# A nanobody against a nucleotidyl transferase domain

Our target was a polymerase nucleotidyl transferase domain-containing protein from the PVC group of bacteria. The site combined exposed strands with neighbouring helices and loops, and offered both hydrophobic and charged side chains.

Here is the target: MSADRTESTDLANVQRLARRFARECRDRFGARLRTLRLFGSAARGDWGPASDIDALVLLDSVSDPDTTWLVQRAFEIGVLENSIVLQPVIMTEDRFGELRARERLFAAEIDREGIDL

And here is the starting nanobody: EVQLLESGGGLVQPGGSLRLSCAASGRTRLILIMAWFRQAPGKERELVSEIDVLDNTKYADSVKGRFTISRDNSKNTLYLQMNSLKPEDTAVYYCNALKVVGGRDFEYWGQGTLVTVSS

Structure prediction before any mutation:
């Protein structure tokens, strides 16, 4: 509510959290990880305390263990350690390509405003 | 487990108006985007309009200025106000939702509502 807080510090903390998640994903998945992008309010720079940190995770294929690890690790880094919701959106390159080919808003906004992690 | 039910279709003369509704029920909390698609006889289904959780919108070029998408979150209902209707708007209109659960996306479709614009 107060406008006199240091918003740049909050955004810097968001970016640090997102990049830590990205390092762990690269370590876990290696070449299977095709894209990791921040999107939504965090990518636009209008993130607020009630906002999620949204991260697109594109893998070559997605299994149940992949999803479980990503969701659990995002919960640990985000909610447990930082009291911030980090929401991974996990799909294959092919699935995201389908959304892109149909020019869906979801894909278009990520292509336009997303930040590579 | 998301169910989408369209209504408001019907027969209308060129230049007329209709308002379509799509009631969403079930586990709707995590829906990111809702959309209207349409399919005319003999044609591929096409995106008409969509709206995200921040009220960003997109419209097909063929409907810009004539159609308005909106939503009422208190009723979990999506609307399409269609003005200045033309015979080429005749189609079955489908409600669509994209939801994320447990990190994975899911897509849901309604059964459709017929709009006929008589020439």
């Amino acid at each position: 509510m107060s406008a006199d807080r240091t918003e740049s510090t909050d955004l810097a903390n968001v970016q640090r959290l997102a990049r830590r998640f990205a390092r762990e994903c690269r370590d876990r998945f290696g070449a299977r990880l095709r894209t990791l992008r921040l999107f939504g309010s965090a990518a636009r720079g209008d993130w607020g305390p009630a906002s999620d940190i949204d991260a697109l995770v594109l893998l070559d294929s997605v299994s149940d263990p992949d999803t479980t690890w990503l969701v659990q690790r995002a919960f640990e880094i985000g909610v447990l350690e930082n009291s911030i919701v980090l929401q991974p959106v996990i799909m294959t390159e092919d699935r995201f390509g389908e959304l892109r080919a149909r020019e869906r808003l979801f894909a278009a906004e990520i292509d336009r405003e997303g930040i590579d992690l | 487990e998301v169910q989408l039910l369209e209504s408001g279709g019907g027969l209308v003369q060129p230049g007329g108006s209709l308002r379509l509704s799509c009631a969403a029920s079930g586990r709707t909390r995590l829906i990111l985007i809702m959309a209207w698609f349409r399919q005319a006889p003999g044609k591929e289904r096409e995106l008409v309009s969509e709206i995200d959780v921040l009220d960003n919108t997109k419209y097909a070029d063929s409907v810009k200025g004539r159609f308005t998408i909106s939503r009422d979150n208190s009723k979990n209902t999506l609307y399409l106000q269609m003005n200045s209707l033309k015979p080429e708007d005749t189609a079955v209109y489908y409600c669509n939702a994209l939801k994320v659960v447990g990190g994975r996306d899911f897509e849901y479709w309604g059964q459709g509502t017929l709009v006929t614009v008589s020439s």

Every structure and every effect on binding was computed with a model, not measured. A script chose the mutations, and each variant was built on and compared with the best design so far, the template. Numbering is sequential along each chain, with no antibody scheme, and residues are the binder's unless I assign them to the target.

## CDR3 and CDR1 along the target's strands

We began with G102T+G103F+R104Y. Gly102 grazed the target's Thr67 and Val71, Gly103 made a backbone-to-backbone hydrogen bond with its Ile90, and Arg104 lay against its Val62 and Thr67. According to the prediction, this variant bound worse than the template. No reliable pose emerged. Replacing both glycines may have crowded a tight turn, but the mutations could not be separated.

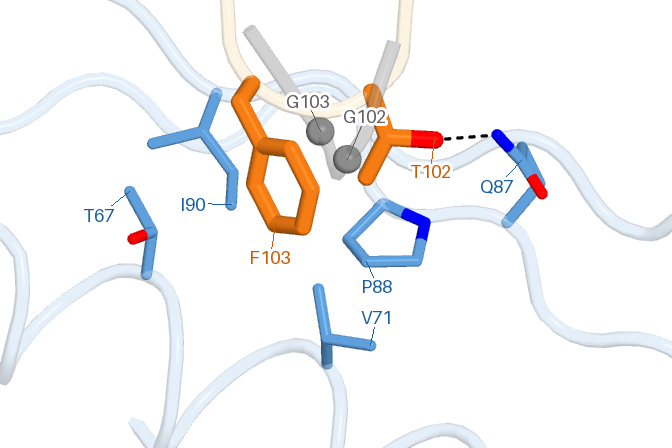
G103F and G102T near the target's Thr67, Val71 and Ile90, with old side chains in gray, new ones in orange and target residues in blue. Each close-up shows one of several predicted models, with close polar atoms joined by dashes; the text goes by what most predictions agree on, which may be fewer bonds.

Next came L32Y+K58H+R104Y. Leu32 just reached the target's Phe106, Lys58 made a salt bridge and a hydrogen bond with its Glu103, and Arg104 sat as before. Bearing these mutations, the binder was predicted to bind less strongly. Again the model could not place it with confidence. Both variants shared R104Y, which made it a suspect, though neither isolated it.

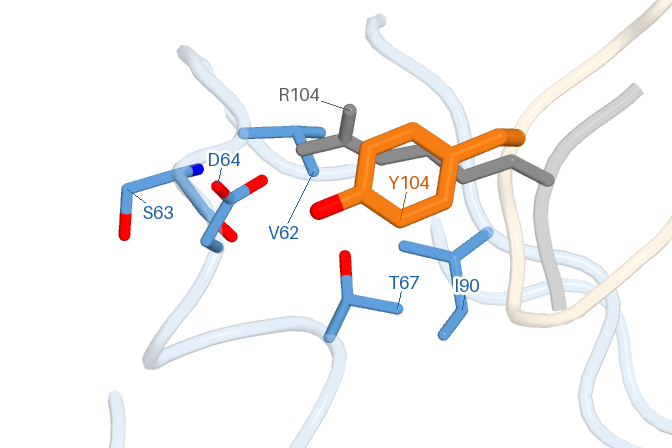
R104Y, laid onto the template's pose, near the target's Val62, Asp64 and Thr67.

L32F changed only that CDR1 leucine at the edge of the target's Phe106. When binding was assessed, the variant was predicted to bind far more strongly, and it became the template. Phe32 now packed against the target's Phe106, probably because the larger ring filled space that leucine had left open. Phe37 also gained contact with the target's Arg102 and Leu98 with its Arg104, while Ile33 left its Phe106 and Asp52 its Leu105.

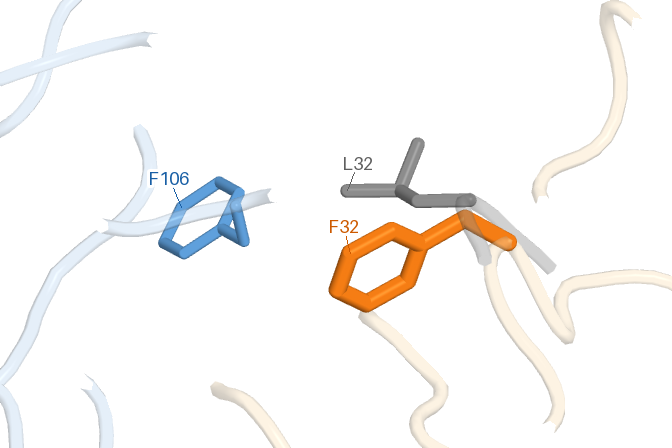
L32F beside the target's Phe106.

## CDR2 and the target's helices

V53L lengthened a CDR2 residue that had no lasting contact with the target. The computed verdict was neutral, and the template stayed. Leu53 found no partner either, which probably explained the indifference, although Glu107 now lay near the like charge of the target's Glu98.

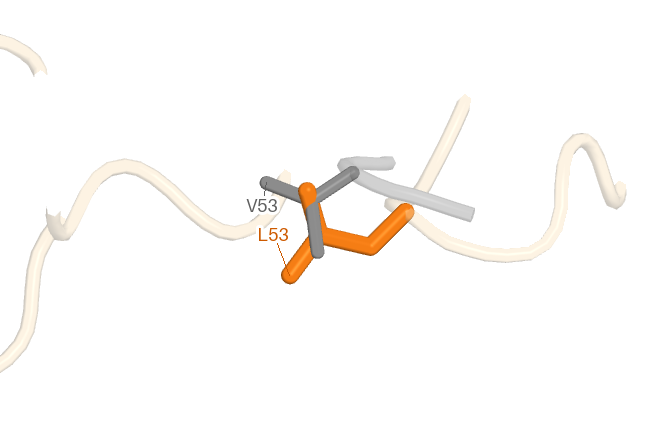
V53L, with no target residue close enough to draw.

In K58H+L98F, the old Lys58 had hydrogen-bonded to the backbone of the target's Glu103 and touched its Leu105, while Leu98 had rested on its Arg104. The prediction was that this variant bound worse. The pose shifted, with His58 against the target's Arg102 and Phe98 against its Leu99 and Arg104. The new seating may have fitted less well, but neither mutation could be blamed alone.

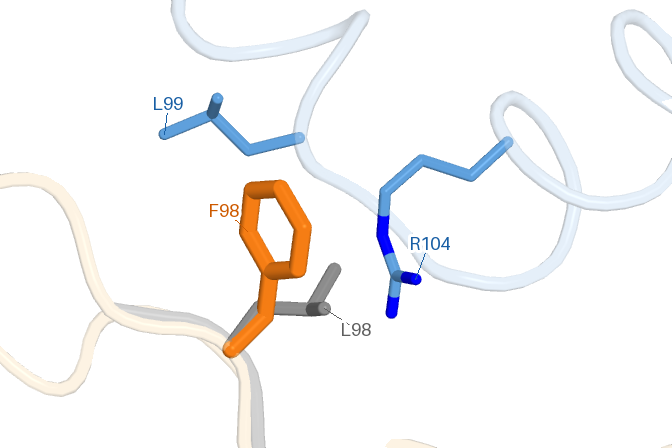
L98F near the target's Leu99 and Arg104, with the old binder laid onto the new pose.

F32Y added a hydroxyl to the ring that packed on the target's Phe106. Carrying it, the binder was expected to bind far less strongly. No dependable pose remained. The likely reason was a snug, nonpolar site with no room or partner for a hydroxyl, which would also fit the earlier variant containing Tyr32.

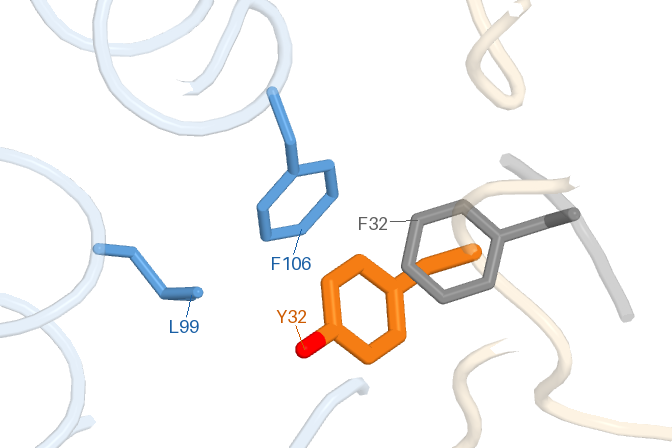
F32Y near the target's Leu99 and Phe106.

## CDR3 and its charged side chains

E107Q removed the charge from a glutamate that formed salt bridges with the target's Arg95, Arg102 and Arg104. Modelled binding was far weaker than the template's, and the pose became uncertain. Glutamine is about the same size as glutamate, so the negative charge was probably what this arginine cluster needed.

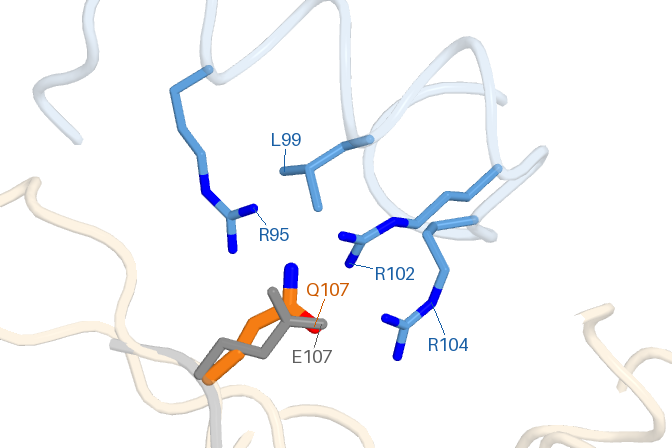
E107Q, laid onto the template's pose, near the target's Arg95, Arg102 and Arg104.

Then came I33L+L98P+D105H. Ile33 had touched the target's Leu105, Leu98 its Arg104, and Asp105 its Met91 and Arg95, the latter through a salt bridge. The predicted verdict was a large loss, with no trustworthy pose. Proline at 98 may have distorted the strand leading into CDR3, though the other mutations could have contributed.

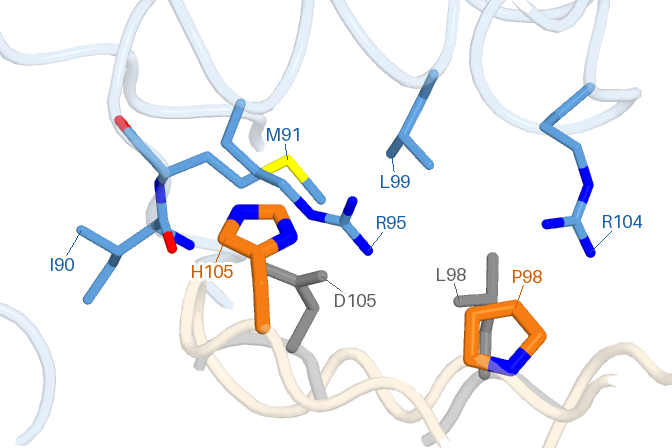
D105H and L98P, laid onto the template's pose, near the target's Met91, Arg95, Leu99 and Arg104.

R104E reversed the charge of the binder's Arg104, which lay along the target's Val62 and Thr67 and hydrogen-bonded to the threonine. According to the prediction, the variant bound far worse. The model settled on no convincing pose. Glutamate is shorter and might have been repelled by the target's nearby Asp64. Together with the tyrosine variants, this suggested a preference for arginine's long, flexible, hydrogen-bonding side chain.

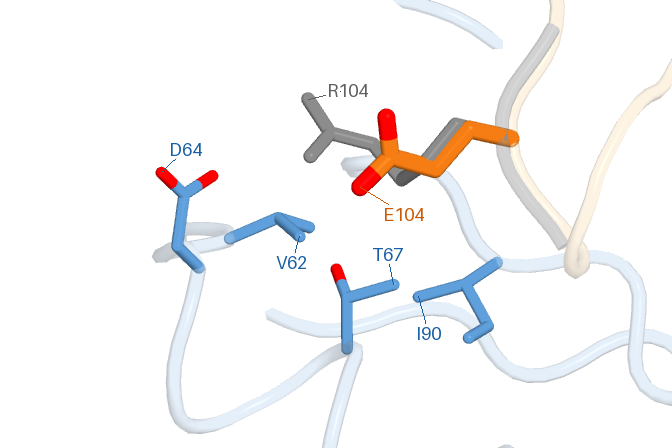
R104E, laid onto the template's pose, near the target's Val62, Asp64 and Thr67.

## Where CDR1 and CDR3 met the target

L30R+L98F changed Leu30, which had no regular partner, and Leu98, which rested on the target's Arg104. With these mutations, the binder was predicted to bind more strongly, and it became the template. Arg30 packed against and hydrogen-bonded to the target's Gln87, and Phe98 settled among its Met91, Leu99 and Phe106.

Phe32 also reached the target's Asp54 and Leu54 its Arg44, while contacts with its Arg102 and Asn96's hydrogen bond to its Arg104 dropped away. A new polar anchor and fuller hydrophobic packing could both have helped. Since L98F had also appeared in a weaker variant, its value may have depended on its company.

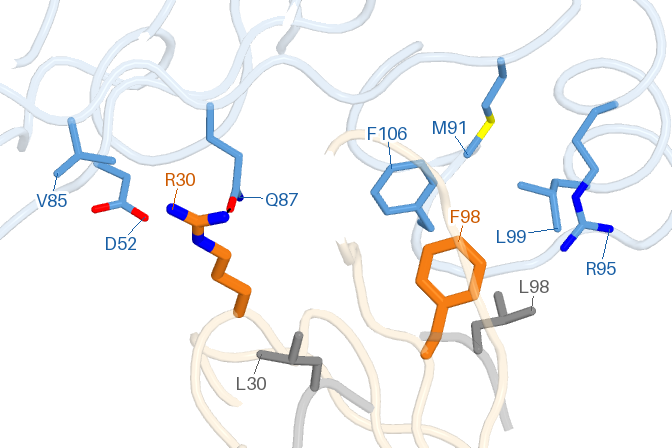
L98F and L30R near the target's Gln87, Met91, Leu99 and Phe106.

Next was K58H+D105P+F106Y. Lys58 had a salt bridge and a hydrogen bond with the target's Glu103, Asp105 touched its Met91 and paired with its Arg95, and the binder's Phe106 had no steady partner. Binding was computed to be stronger, and this variant took over as the template.

His58 only brushed the target's Glu103 and Leu105, and Tyr106 remained unengaged. Pro105 kept the packing on the target's Met91 and hydrogen-bonded to its Arg95 through the backbone. Arg30 gained a salt bridge with the target's Asp54, and Arg104 regained its hydrogen bond to the target's Thr67. Proline may have stiffened CDR3 in a useful shape, but no mutation was isolated. The old salt bridges at 58 and 105 were apparently dispensable here.

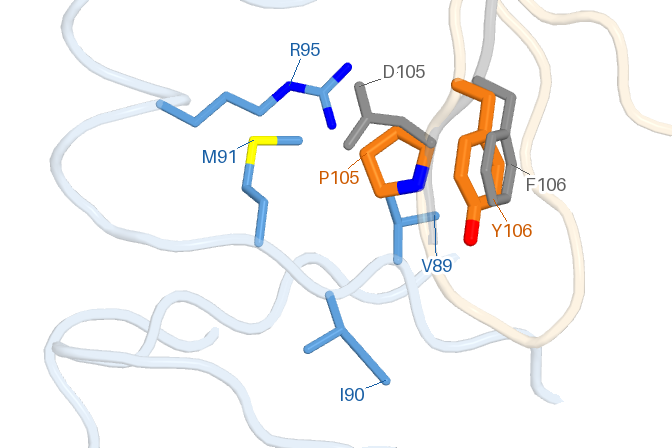
D105P and F106Y near the target's Val89, Ile90, Met91 and Arg95.

I31P changed a residue that made no sustained contact, between Arg30 and Phe32. The computed verdict was a large loss. Pro31 made none either, and His58 gained the target's Leu105, but Arg30 lost its salt bridge to the target's Asp54 and its packing on Gln87, and Phe32 left the target's Phe39. Proline probably bent the backbone that positioned both neighbours.

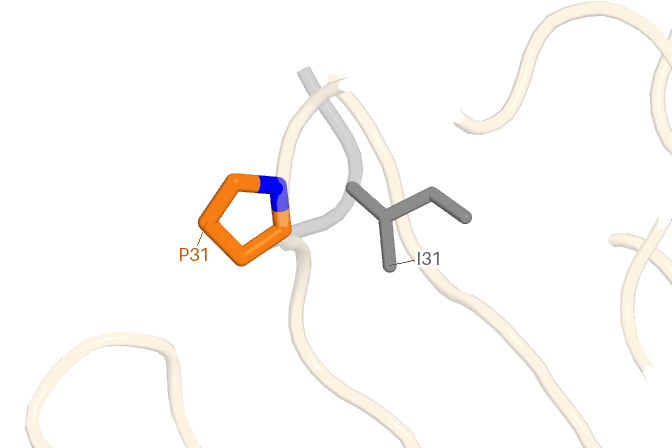
I31P, with the old binder laid onto the new pose and no target residue close enough to draw.

I31P+T57L paired that proline with a change at Thr57, also free of steady contacts. The variant was predicted to bind worse than the template. Leu57 skimmed the target's Leu105 and His58 packed on it, while Arg30 lost the target's Asp52 and Gln87, and Phe32 again lost its Phe39. The same disturbance of CDR1 seemed the likeliest cause.

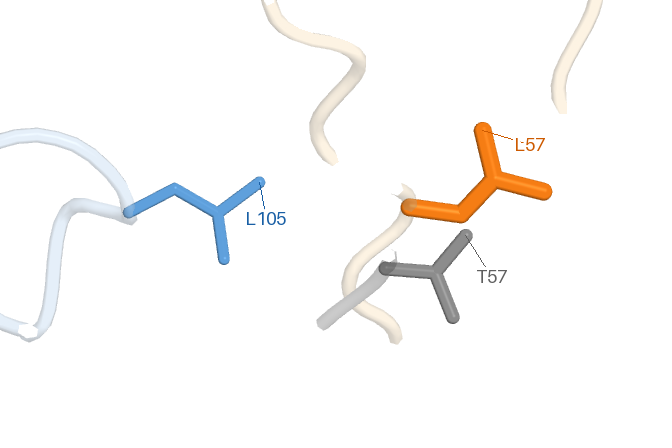
T57L beside the target's Leu105.

## The rim of the interface and CDR2

V53L+T57L+K99Q changed only residues without persistent target contacts. Bearing these mutations, the binder was expected to bind far less strongly. None of the new side chains engaged the target, while Phe32 slipped off its Phe106 and Asp52 off its Glu109. The effect was presumably indirect.

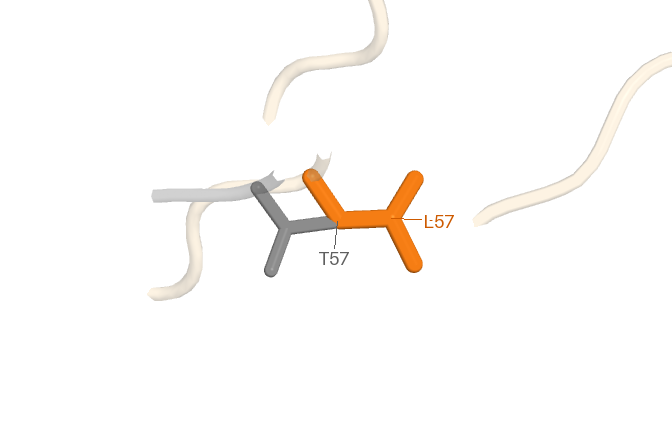
T57L, with no target residue near enough to draw.

T28V+T57L+K99Q likewise replaced residues that had no steady partners. Modelled binding was far weaker. The new residues stayed clear of the target, and only Asp52's packing on its Glu109 disappeared, so the contacts did not explain the drop. This variant shared T57L and K99Q with the previous one, which drew suspicion to those mutations.

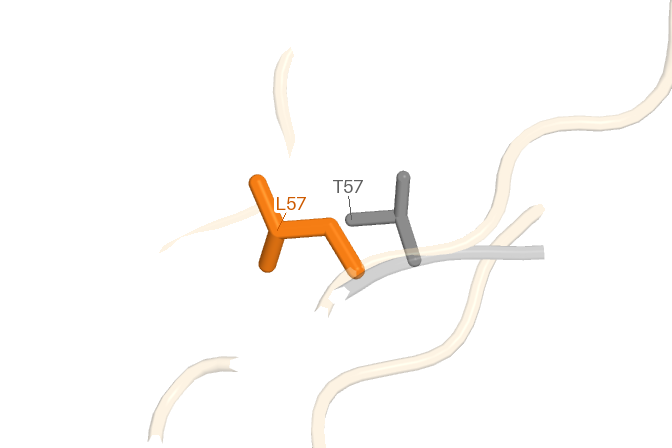
T57L in the variant with T28V and K99Q, with no target residue in drawing range.

In I33G+D55G+T57L, the old Ile33 had packed on the target's Leu105 and Phe106, while Asp55 and Thr57 had been unengaged. The predicted verdict was neutral, and the template stayed. Neither glycine held the target, and Leu57 grazed its Leu105. His58 packed on the target's Glu103 and Leu105, and Phe37 on its Arg102, perhaps offsetting the loss of Arg30's and Phe32's contacts with its Asp54 and Asp52's with its Glu109. With T57L tolerated here, K99Q became the likelier cause of the preceding drops, though it was never tested alone.

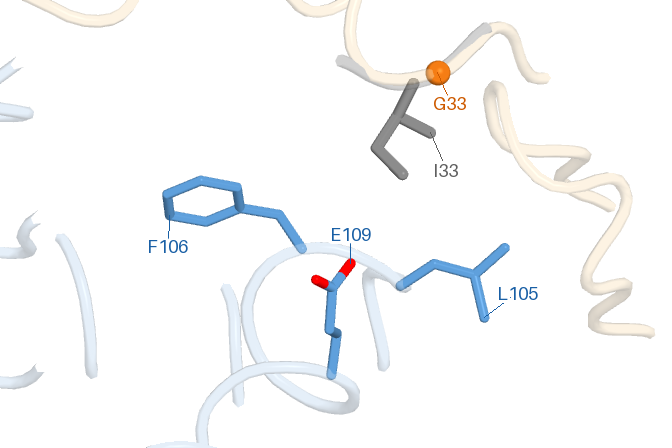
I33G in the combined variant, near the target's Leu105, Phe106 and Glu109.

I33G by itself removed that same side chain from the target's Leu105 and Phe106. According to the prediction, it bound about as well as the template, which was retained. The same contacts with the target's Asp54 and Glu109 went, and His58 again packed on its Glu103 and Leu105. Either Ile33 contributed little or the rearrangement compensated for it.

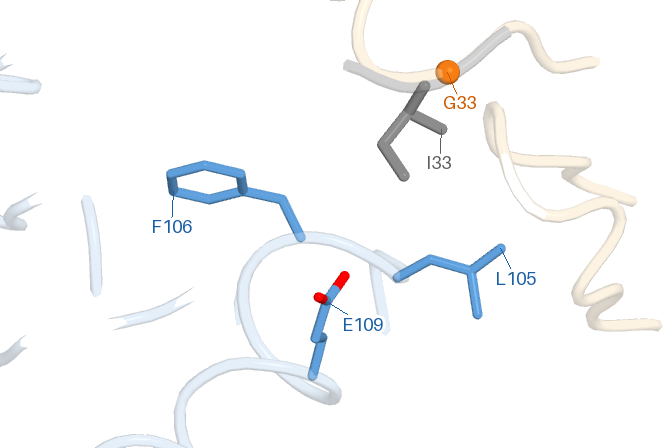
I33G alone, near the target's Leu105, Phe106 and Glu109.

E50N+L54D changed two CDR2 residues. Glu50 lay against the target's Arg104 and Leu105, with a salt bridge to the arginine and a hydrogen bond to the leucine's backbone, and Leu54 rested on its Arg44. With this pair, the binder was predicted to bind far less strongly, and no reliable pose was found. Shorter, uncharged asparagine probably could not reproduce Glu50's interactions, although L54D may have shared the blame.

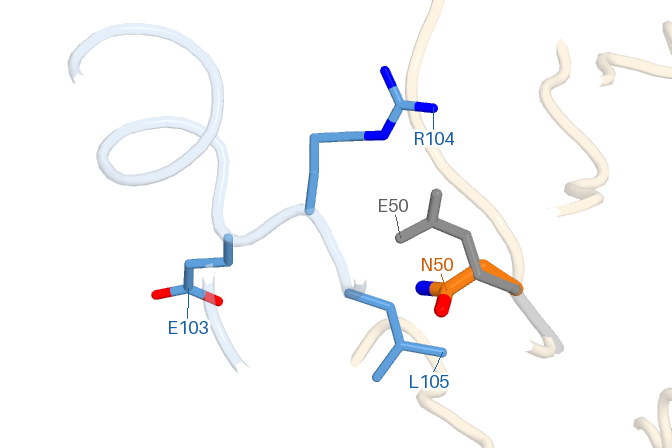
E50N, laid onto the template's pose, near the target's Glu103, Arg104 and Leu105.

## What this target wanted from a binder

The best design carried L30R+L32F+K58H+L98F+D105P+F106Y. It had a confidently modelled interface and was predicted to bind far better than the start.

Its sequence was: EVQLLESGGGLVQPGGSLRLSCAASGRTRRIFIMAWFRQAPGKERELVSEIDVLDNTHYADSVKGRFTISRDNSKNTLYLQMNSLKPEDTAVYYCNAFKVVGGRPYEYWGQGTLVTVSS

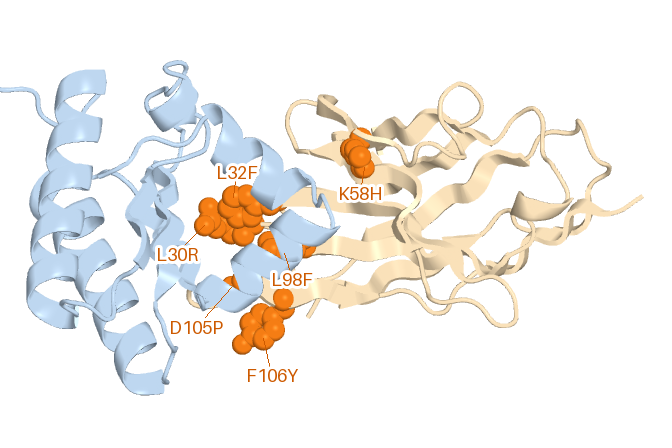
The final complex, with the target in pale blue, the binder in pale orange and side chains that differ from the start as orange spheres.

The predictions favored a hydrophobic centre ringed by matched charges. The clearest preference was phenylalanine at 32, which finally packed on the target's Phe39, Asp54, Val89 and Phe106. Phe98 joined it against the target's Leu99 and Phe106.

Around that centre, they favored acids at 50 and 107 facing the target's Arg104, and arginine at 30 facing its Asp52, Asp54 and Gln87. In CDR3, they favored keeping Gly103's backbone against the target's Ile90 and Arg104 against its Val62 and Thr67, with proline at 105 beside its Met91. Of these, only 32, 104 and 107 were tested by single mutations. Positions 33 and 53 tolerated the changes tried singly.

The predictions argued against tyrosine at 32, a neutral amide at 107, an acid at 104 and proline at 31. Less directly, they argued against bulk at 102 and 103, tyrosine at 104, proline at 98, asparagine at 50 paired with aspartate at 54, and glutamine in place of Lys99.